A binder to this site on the DUF1667 domain-containing protein from Collinsella faced a mixed chemical problem. Arginines and glutamates lay among methionine, proline and other nonpolar groups, spread over helices and loops, so charged and greasy surfaces had to be accommodated side by side.

Target sequence: MSNCTVKDFYCTVCPSECHLTVTLDETGSVVSVAGNSCPRGERFGRQEATCPMRVLASTVRLEGAHTGEPLIPVRTREAIPLSLQAQAMDAIRKARVTAPVKMGDIVLANICDTGVDVVASCSAR

Starting nanobody (VHH): QLQLVESGGGLVQAGGSMRLSCAASRNILIFEVGWHRQAPGKQRELVAKIFFDNINYADSVKGRFTISRDNTKNTVYLQMNSLKVEDTAVYYCAAENLVRGEDYWGQGTQVTVSS

Modelled complex:
């Protein structure tokens, strides 16, 4: 008998917040998902157990702001793999943006080759 | 907007092999991508899907088909070996962003397996 790992999550794809139980084998492959009310909950459980996705929020250096602010908040436009968070932060630490900046402006394109842009979360003059 | 274009279909003898390609119009790393097929008069069924290291196959194709991804080309492949007449169908590529609830489908490519 192979050893299985069990992980528990609450589904975020609908208001029901189903309690999901995901069973993985010793290789990390999903064997089963239980507790979902719909097919999307099953897919959510598989994704969360094997490759959790998160929006990354941080700051980048801001130059030339009228108010003298040294940083501007940024976020990834979409969720990216949590496993890439450290690599993404390395890129963000090196980034700079020059005022003026408009909310939604791309600060770093295609972060970690994910196809996801890092954008300004607010404006700065 | 995500556009998917399938290619590689055609006629093949039973026991043969064929490789399907699904080219995406942009980076699809954050999408779950899969192949579905629909034989005449039958319901469309999942064949294979891939999301990072998570790969799933329909029981009817396990051991014969292999799904893979080349993210530098925004392309997902389906290698089909030991083809059977029962594999005859239109094969569709589909991509889902579960976080956003977005589904995209290609136009399909015909695979015909002759005995």
């Amino acid at each position: 008998m192979s050893n299985c790992t069990v992980k528990d999550f609450y589904c975020t794809v609908c208001p029901s917040e189903c309690h999901l139980t995901v069973t993985l084998d010793e290789t990390g492959s999903v064997v089963s998902v239980a507790g979902n009310s719909c097919p999307r909950g099953e897919r959510f459980g598989r994704q969360e157990a094997t490759c959790p996705m998160r929006v990354l929020a941080s700051t980048v250096r801001l130059e030339g702001a009228h108010t003298g602010e040294p940083l501007i908040p940024v976020r990834t436009r979409e969720a990216i793999p949590l496993s890439l968070q450290a690599q993404a932060m390395d890129a963000i630490r090196k980034a700079r943006v020059t005022a003026p900046v408009k909310m939604g402006d791309i600060v770093l394109a295609n972060i970690c080759d994910t196809g996801v842009d890092v954008v300004a979360s607010c404006s700065a003059r | 907007q995500l556009q998917l274009v399938e290619s590689g279909g055609g006629l093949v003898q039973a026991g043969g092999s064929m490789r399907l390609s699904c080219a995406a119009s942009r980076n699809i790393l954050i999408f779950e991508v899969g192949w579905h097929r629909q034989a005449p008069g039958k319901q469309r069924e999942l064949v294979a899907k891939i999301f990072f290291d998570n790969i799933n196959y329909a029981d009817s194709v396990k051991g014969r088909f292999t799904i893979s991804r080349d993210n530098t080309k925004n392309t997902v492949y389906l290698q089909m070996n030991s083809l059977k007449v029962e594999d005859t169908a239109v094969y569709y590529c589909a991509a889902e962003n579960l976080v956003r609830g977005e589904d995209y489908w290609g136009q399909g490519t015909q695979v015909t397996v002759s005995s």

All structures and binding effects described here were inferred by computation, not observed in experiments. Residues are numbered sequentially along each chain, without an antibody numbering scheme. Each variant made one swap in the working design, meaning the best design up to that point.

## Variant 1: L98W

Once L98W was in the sequence, predicted affinity was lower. In the starting design, this CDR3 leucine rested against target R43. Tryptophan gave no reliable model of the complex, so crowding by its large ring was only a possible explanation. Leucine stayed.

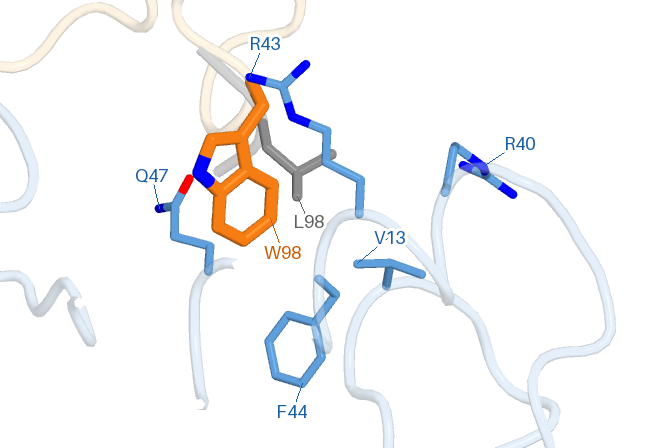
L98W is shown near target R40, R43 and F44, with the old side chain gray, the new one orange and target residues blue. Only one of the repeated predictions is pictured each time, with dashes for its possible hydrogen bonds; some don't hold up in repeat predictions, and the text doesn't count them.

## Variant 2: F51G

When the binder acquired F51G, the complex was predicted to be less stable. The CDR2 phenylalanine had covered target Q47, C51 and M53. Glycine has no side chain to do that and also loosens the backbone, either of which might explain why this variant could not be placed with confidence.

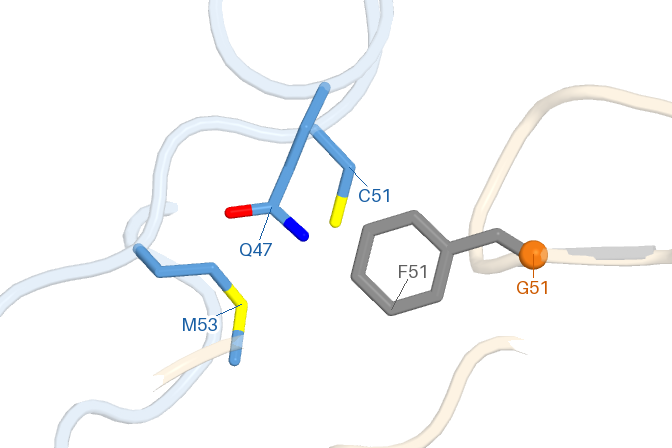
The F51G variant is laid onto the earlier design's pose, beside target Q47, C51 and M53.

## Variant 3: F52M

The computed comparison placed F52M above the working design. Methionine met target C51 and P81 from CDR2, just as phenylalanine had, while binder V99 gained a contact with target A79. A flexible side chain may have let the surfaces settle together better than a rigid ring did. F52M was carried forward.

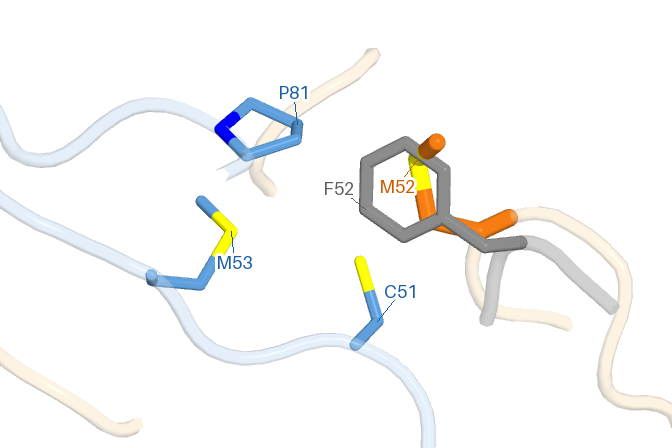
F52M is shown with target C51, M53 and P81.

## Variant 4: N27L

Modelled next was N27L, which appeared to impair binding severely. In CDR1, asparagine had hydrogen-bonded to the backbone of target D113 and lain against T114 and G115. Leucine is similar in size, but its side chain cannot form that bond, a plausible reason why no dependable binding arrangement emerged.

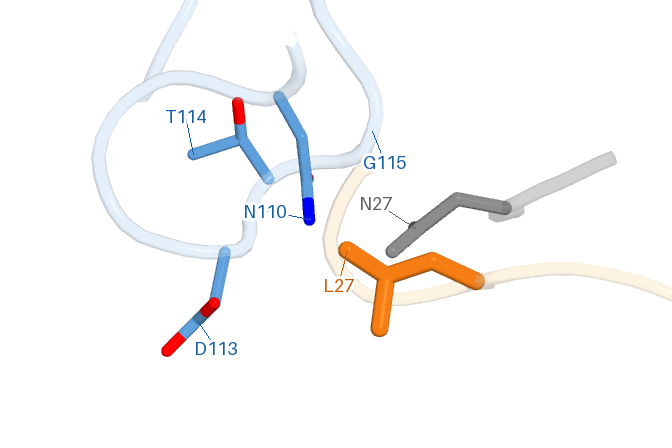
N27L appears beside target D113, T114 and G115.

## Variant 5: L29I

The binder with L29I was a weaker predicted hit than the working design. The CDR1 leucine had leaned on target T114, whereas the isoleucine variant's placement was uncertain. Because the two residues are isomers, the loss suggested a shape effect, perhaps from branching closer to the backbone.

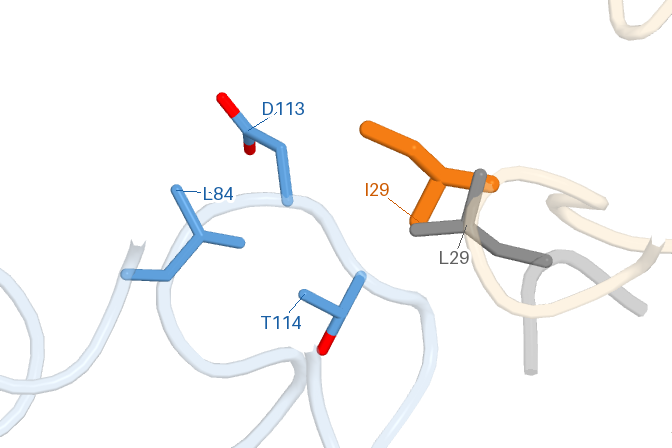
L29I is drawn with target L84, D113 and T114.

## Variant 6: F51S

With F51S introduced, predicted affinity fell sharply. A small polar side chain replaced the ring that had lain across target Q47, C51 and M53, and no convincing complex resulted. Together with the glycine variant, this suggested that the position needed nonpolar bulk.

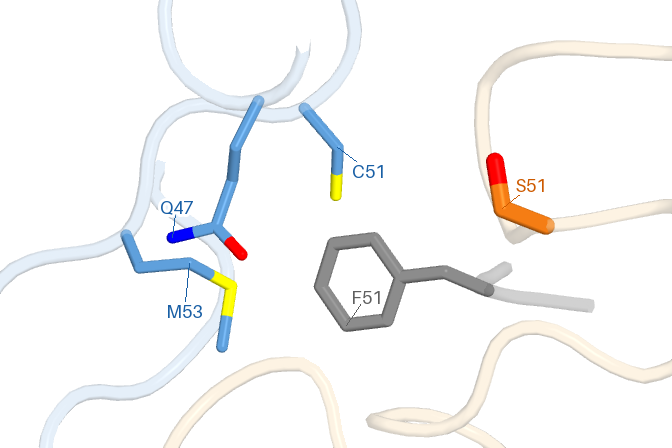
F51S is seen alongside target Q47, C51 and M53.

## Variant 7: I30V

Once I30V was in place, expected affinity was far lower. The CDR1 isoleucine had nestled against target M53, E78 and V116. Valine is just one carbon smaller and may have fallen short of these partners, although its contacts could not be established.

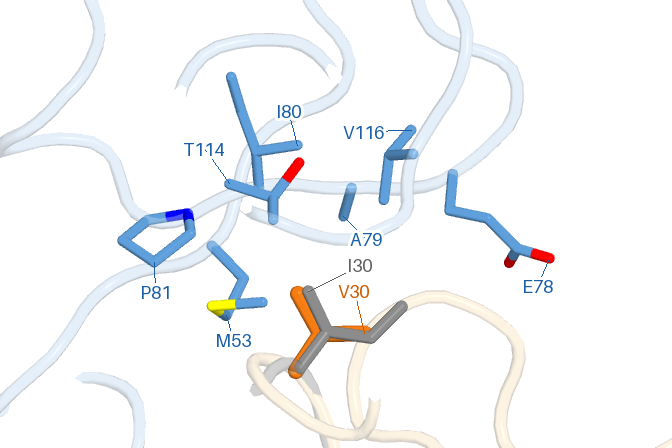
The I30V variant is overlaid on the earlier pose, near target M53, E78 and V116.

## Variant 8: E96P

After the binder acquired E96P, the modelled complex was much less stable. The CDR3 glutamate had lain against target R43 and formed a salt bridge with it, a pairing of opposite charges. Proline removes the charge and restricts the backbone, and without a trustworthy structure those effects could not be separated.

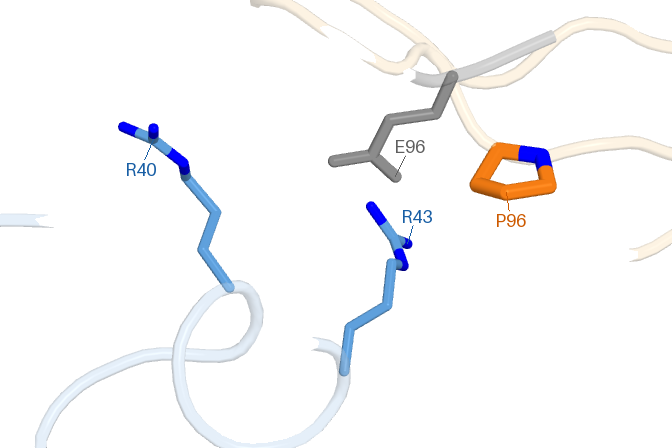
E96P is shown near target R40 and R43.

## Variant 9: N97D

Prediction put N97D far below the working design. This CDR3 asparagine had only grazed target E78, so its contacts did not explain so large a loss, and the variant had no well-defined placement. Repulsion between the new aspartate and target E78 was one possibility, and a change in loop shape another.

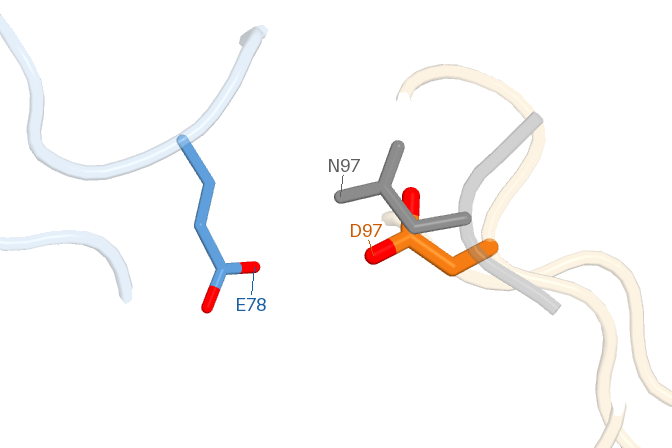
N97D is drawn next to target E78.

## Variant 10: M52L

In the model, M52L appeared to leave binding essentially unaffected. Leucine kept methionine's contacts with target C51 and P81, although binder L98 lost touch with target R40. The sulfur therefore seemed dispensable, with another aliphatic side chain serving about as well. The working design kept methionine.

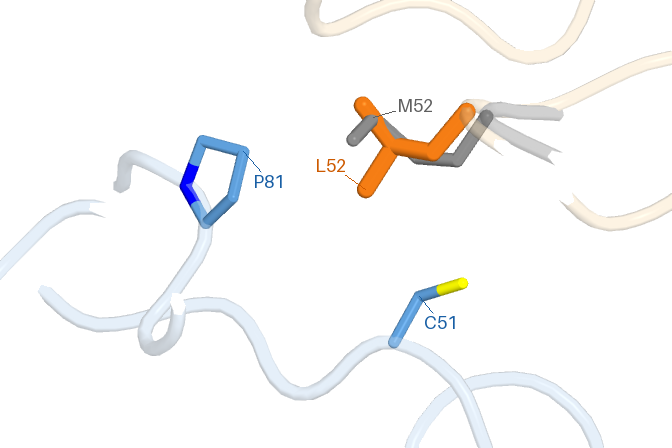
M52L appears with target C51 and P81.

## Variant 11: E96R

The binder carrying E96R was predicted to be a far weaker hit. The swap put a positive charge where glutamate had paired with target R43, and no credible bound arrangement was found. Like proline, arginine gave up the salt bridge, and it probably added repulsion.

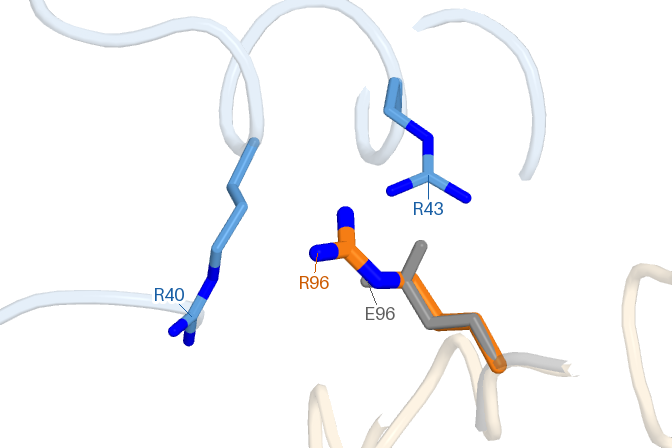
The E96R variant is superimposed on the earlier pose, with target R40 and R43.

## Variant 12: R100N

With R100N introduced, computed affinity fell. The CDR3 arginine had rested on target E78 and formed a salt bridge to it. Asparagine, shorter and neutral, presumably lacked both the reach and the attraction, though the variant's model was too uncertain to show its contacts.

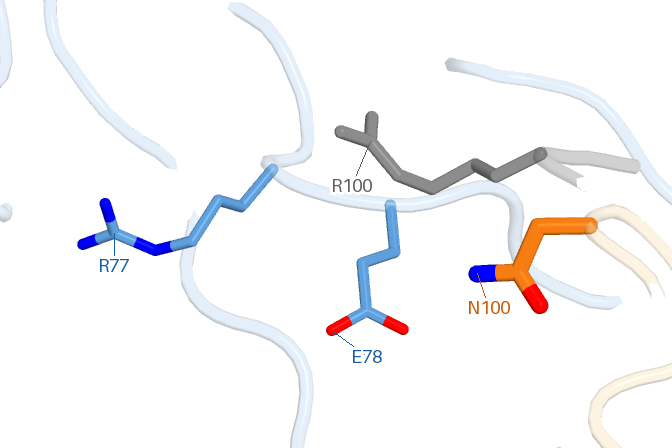
R100N is shown beside target R77 and E78.

## Variant 13: L98Q

Once the sequence included L98Q, predicted affinity was much lower. In the working design, leucine touched target V13, R40, R43 and F44, while the glutamine variant could not be positioned reliably. Arginine has a hydrocarbon stem beneath its charged tip, so this patch probably offered more nonpolar surface than its charges suggested.

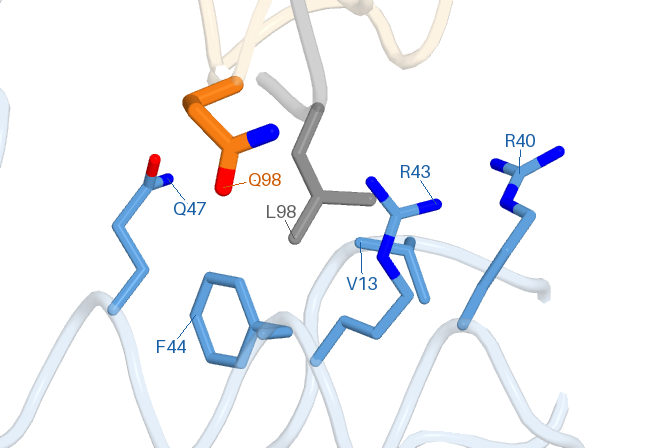
The L98Q variant is laid over the earlier pose, among target V13, R40, R43 and F44.

## Variant 14: M52V

When the binder took on M52V, the complex was predicted to be about as stable as before. Valine still touched target C51 but no longer reached P81, which suggested that the proline contact was not essential. Methionine again stayed.

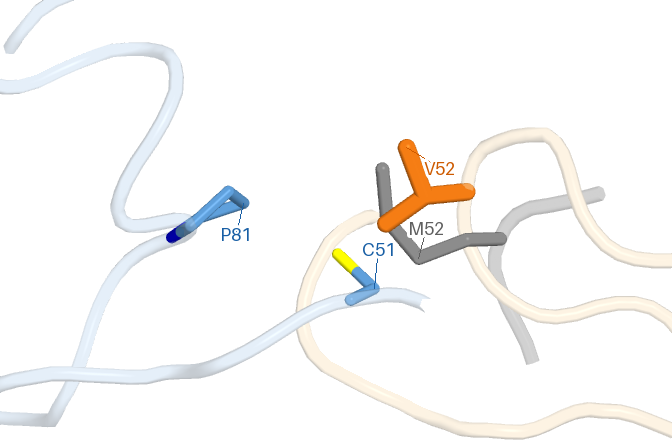
M52V is seen with target C51 and P81.

## Variant 15: N27T

The computed ranking left N27T far below the working design. Asparagine's hydrogen bond to the target D113 backbone and its contacts with T114 and G115 gave way to an uncertain complex. Threonine can hydrogen-bond too, but it is shorter and branched. Taken with the leucine result, this pointed to a need for the amide's particular reach and geometry.

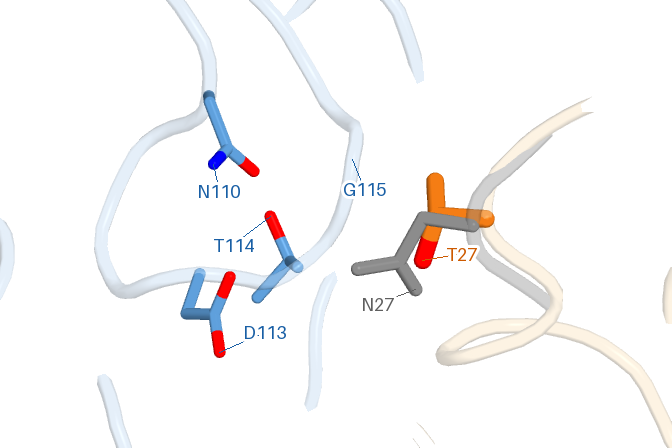
The N27T variant is overlaid on the earlier pose, by target D113, T114 and G115.

## Variant 16: V99K

Modelled in this case was V99K, which appeared to enhance binding. The CDR3 valine had touched target M53 and A79. Lysine kept only the M53 contact and came near the like-charged target R54, while binder R100 gained a hydrogen bond to the target R77 backbone. That bond may have helped, since lysine's own contacts did not explain the gain. V99K joined F52M in the working design.

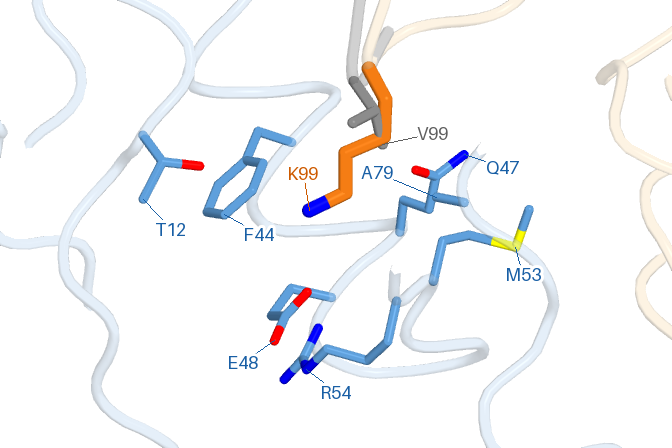
V99K is drawn among target E48, M53, R54 and A79.

## Variant 17: I30H

The binder with I30H came out as a weaker predicted hit. Histidine kept the contacts with target M53 and E78, lost V116, and both touched A79 and hydrogen-bonded to its backbone. Binder N27 traded its bond to target D113 for bonds to the T114 and G115 backbone, and lost its packing against G115. Target M53 now met binder L29 and lost binder F51. The new hydrogen bonds apparently did not repay this rearrangement, and isoleucine stayed.

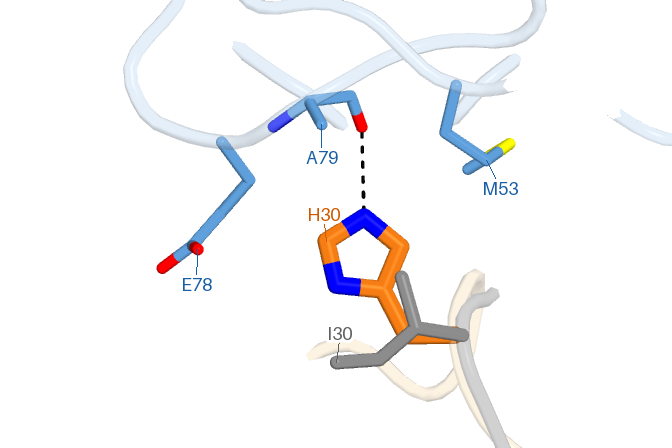
I30H is shown with the old binder laid onto the new pose, near target M53, E78 and A79.

## Variant 18: L98R

With L98R introduced, predicted affinity dropped steeply. Leucine had been sitting against target R43 and F44, and no secure placement was found with arginine. Like charges may have repelled, but the losses with tryptophan and glutamine suggested a broader preference for a medium-sized nonpolar side chain.

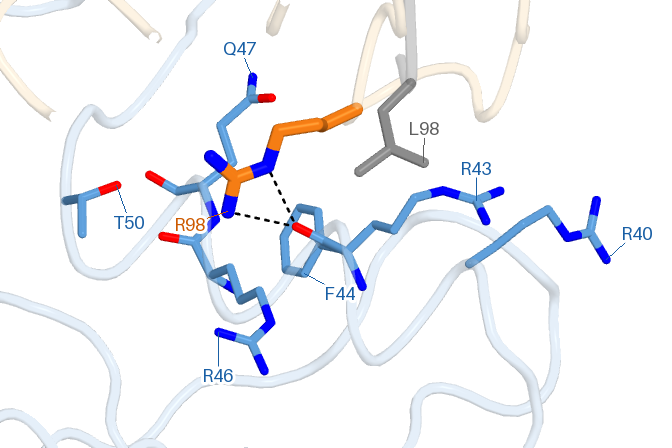
L98R appears near target R40, R43, F44 and R46.

## Variant 19: F51L

Once F51L was in the sequence, predicted affinity was higher. Leucine held on to target Q47 and C51 but gave up M53. Elsewhere, binder framework residue N71 gained a hydrogen bond to the target D113 backbone, and binder R100 lost its bond to target R77. Unlike glycine and serine, leucine preserved nonpolar bulk, and being smaller than phenylalanine it may have let the binder seat better. The swap was kept.

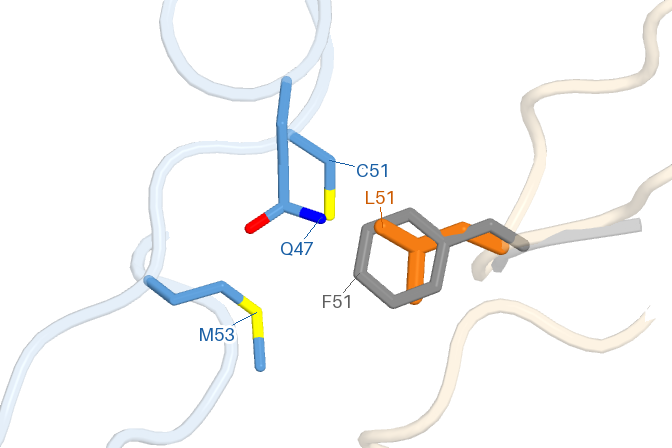
F51L is shown with target Q47, C51 and M53.

## The best design and what the site favored

The best design carried F51L+F52M+V99K and ranked far above the start, with moderate confidence in its predicted interface. In that model, binder K99 also formed a salt bridge with target E48, and binder N54 touched target T50.

Final sequence: QLQLVESGGGLVQAGGSMRLSCAASRNILIFEVGWHRQAPGKQRELVAKILMDNINYADSVKGRFTISRDNTKNTVYLQMNSLKVEDTAVYYCAAENLKRGEDYWGQGTQVTVSS

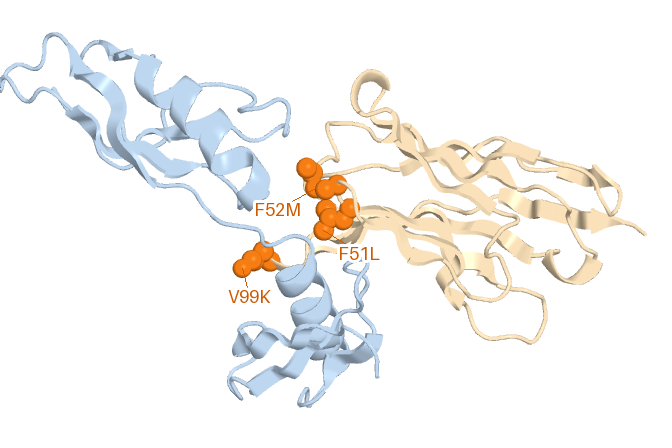
The whole final complex is shown with the target pale blue, the binder pale orange and the side chains that differ from the start as orange spheres.

In CDR1, the predictions favored an asparagine at binder position 27, bonded to the target D113 backbone, with closely fitting nonpolar neighbors: L29 against target T114, and I30 against target M53, E78 and V116. In CDR2, they favored aliphatic side chains over phenylalanine around target C51, with leucine at 51 and methionine, leucine or valine at 52.

In CDR3, they favored complementary charges, with binder E96 facing target R43, K99 facing target E48 despite the nearby R54, and R100 facing target E78. Among these, position 98 did best as a leucine lying against target R43 and F44.

The predictions disfavored removing the bulk at binder position 51, reshaping 27, 29 or 30, giving up the charge pairs at 96 and 100, adding a negative charge at 97, and putting a polar, positive or oversized residue at 98. Even swaps that looked conservative, such as I30V and N97D, carried large predicted costs on this surface.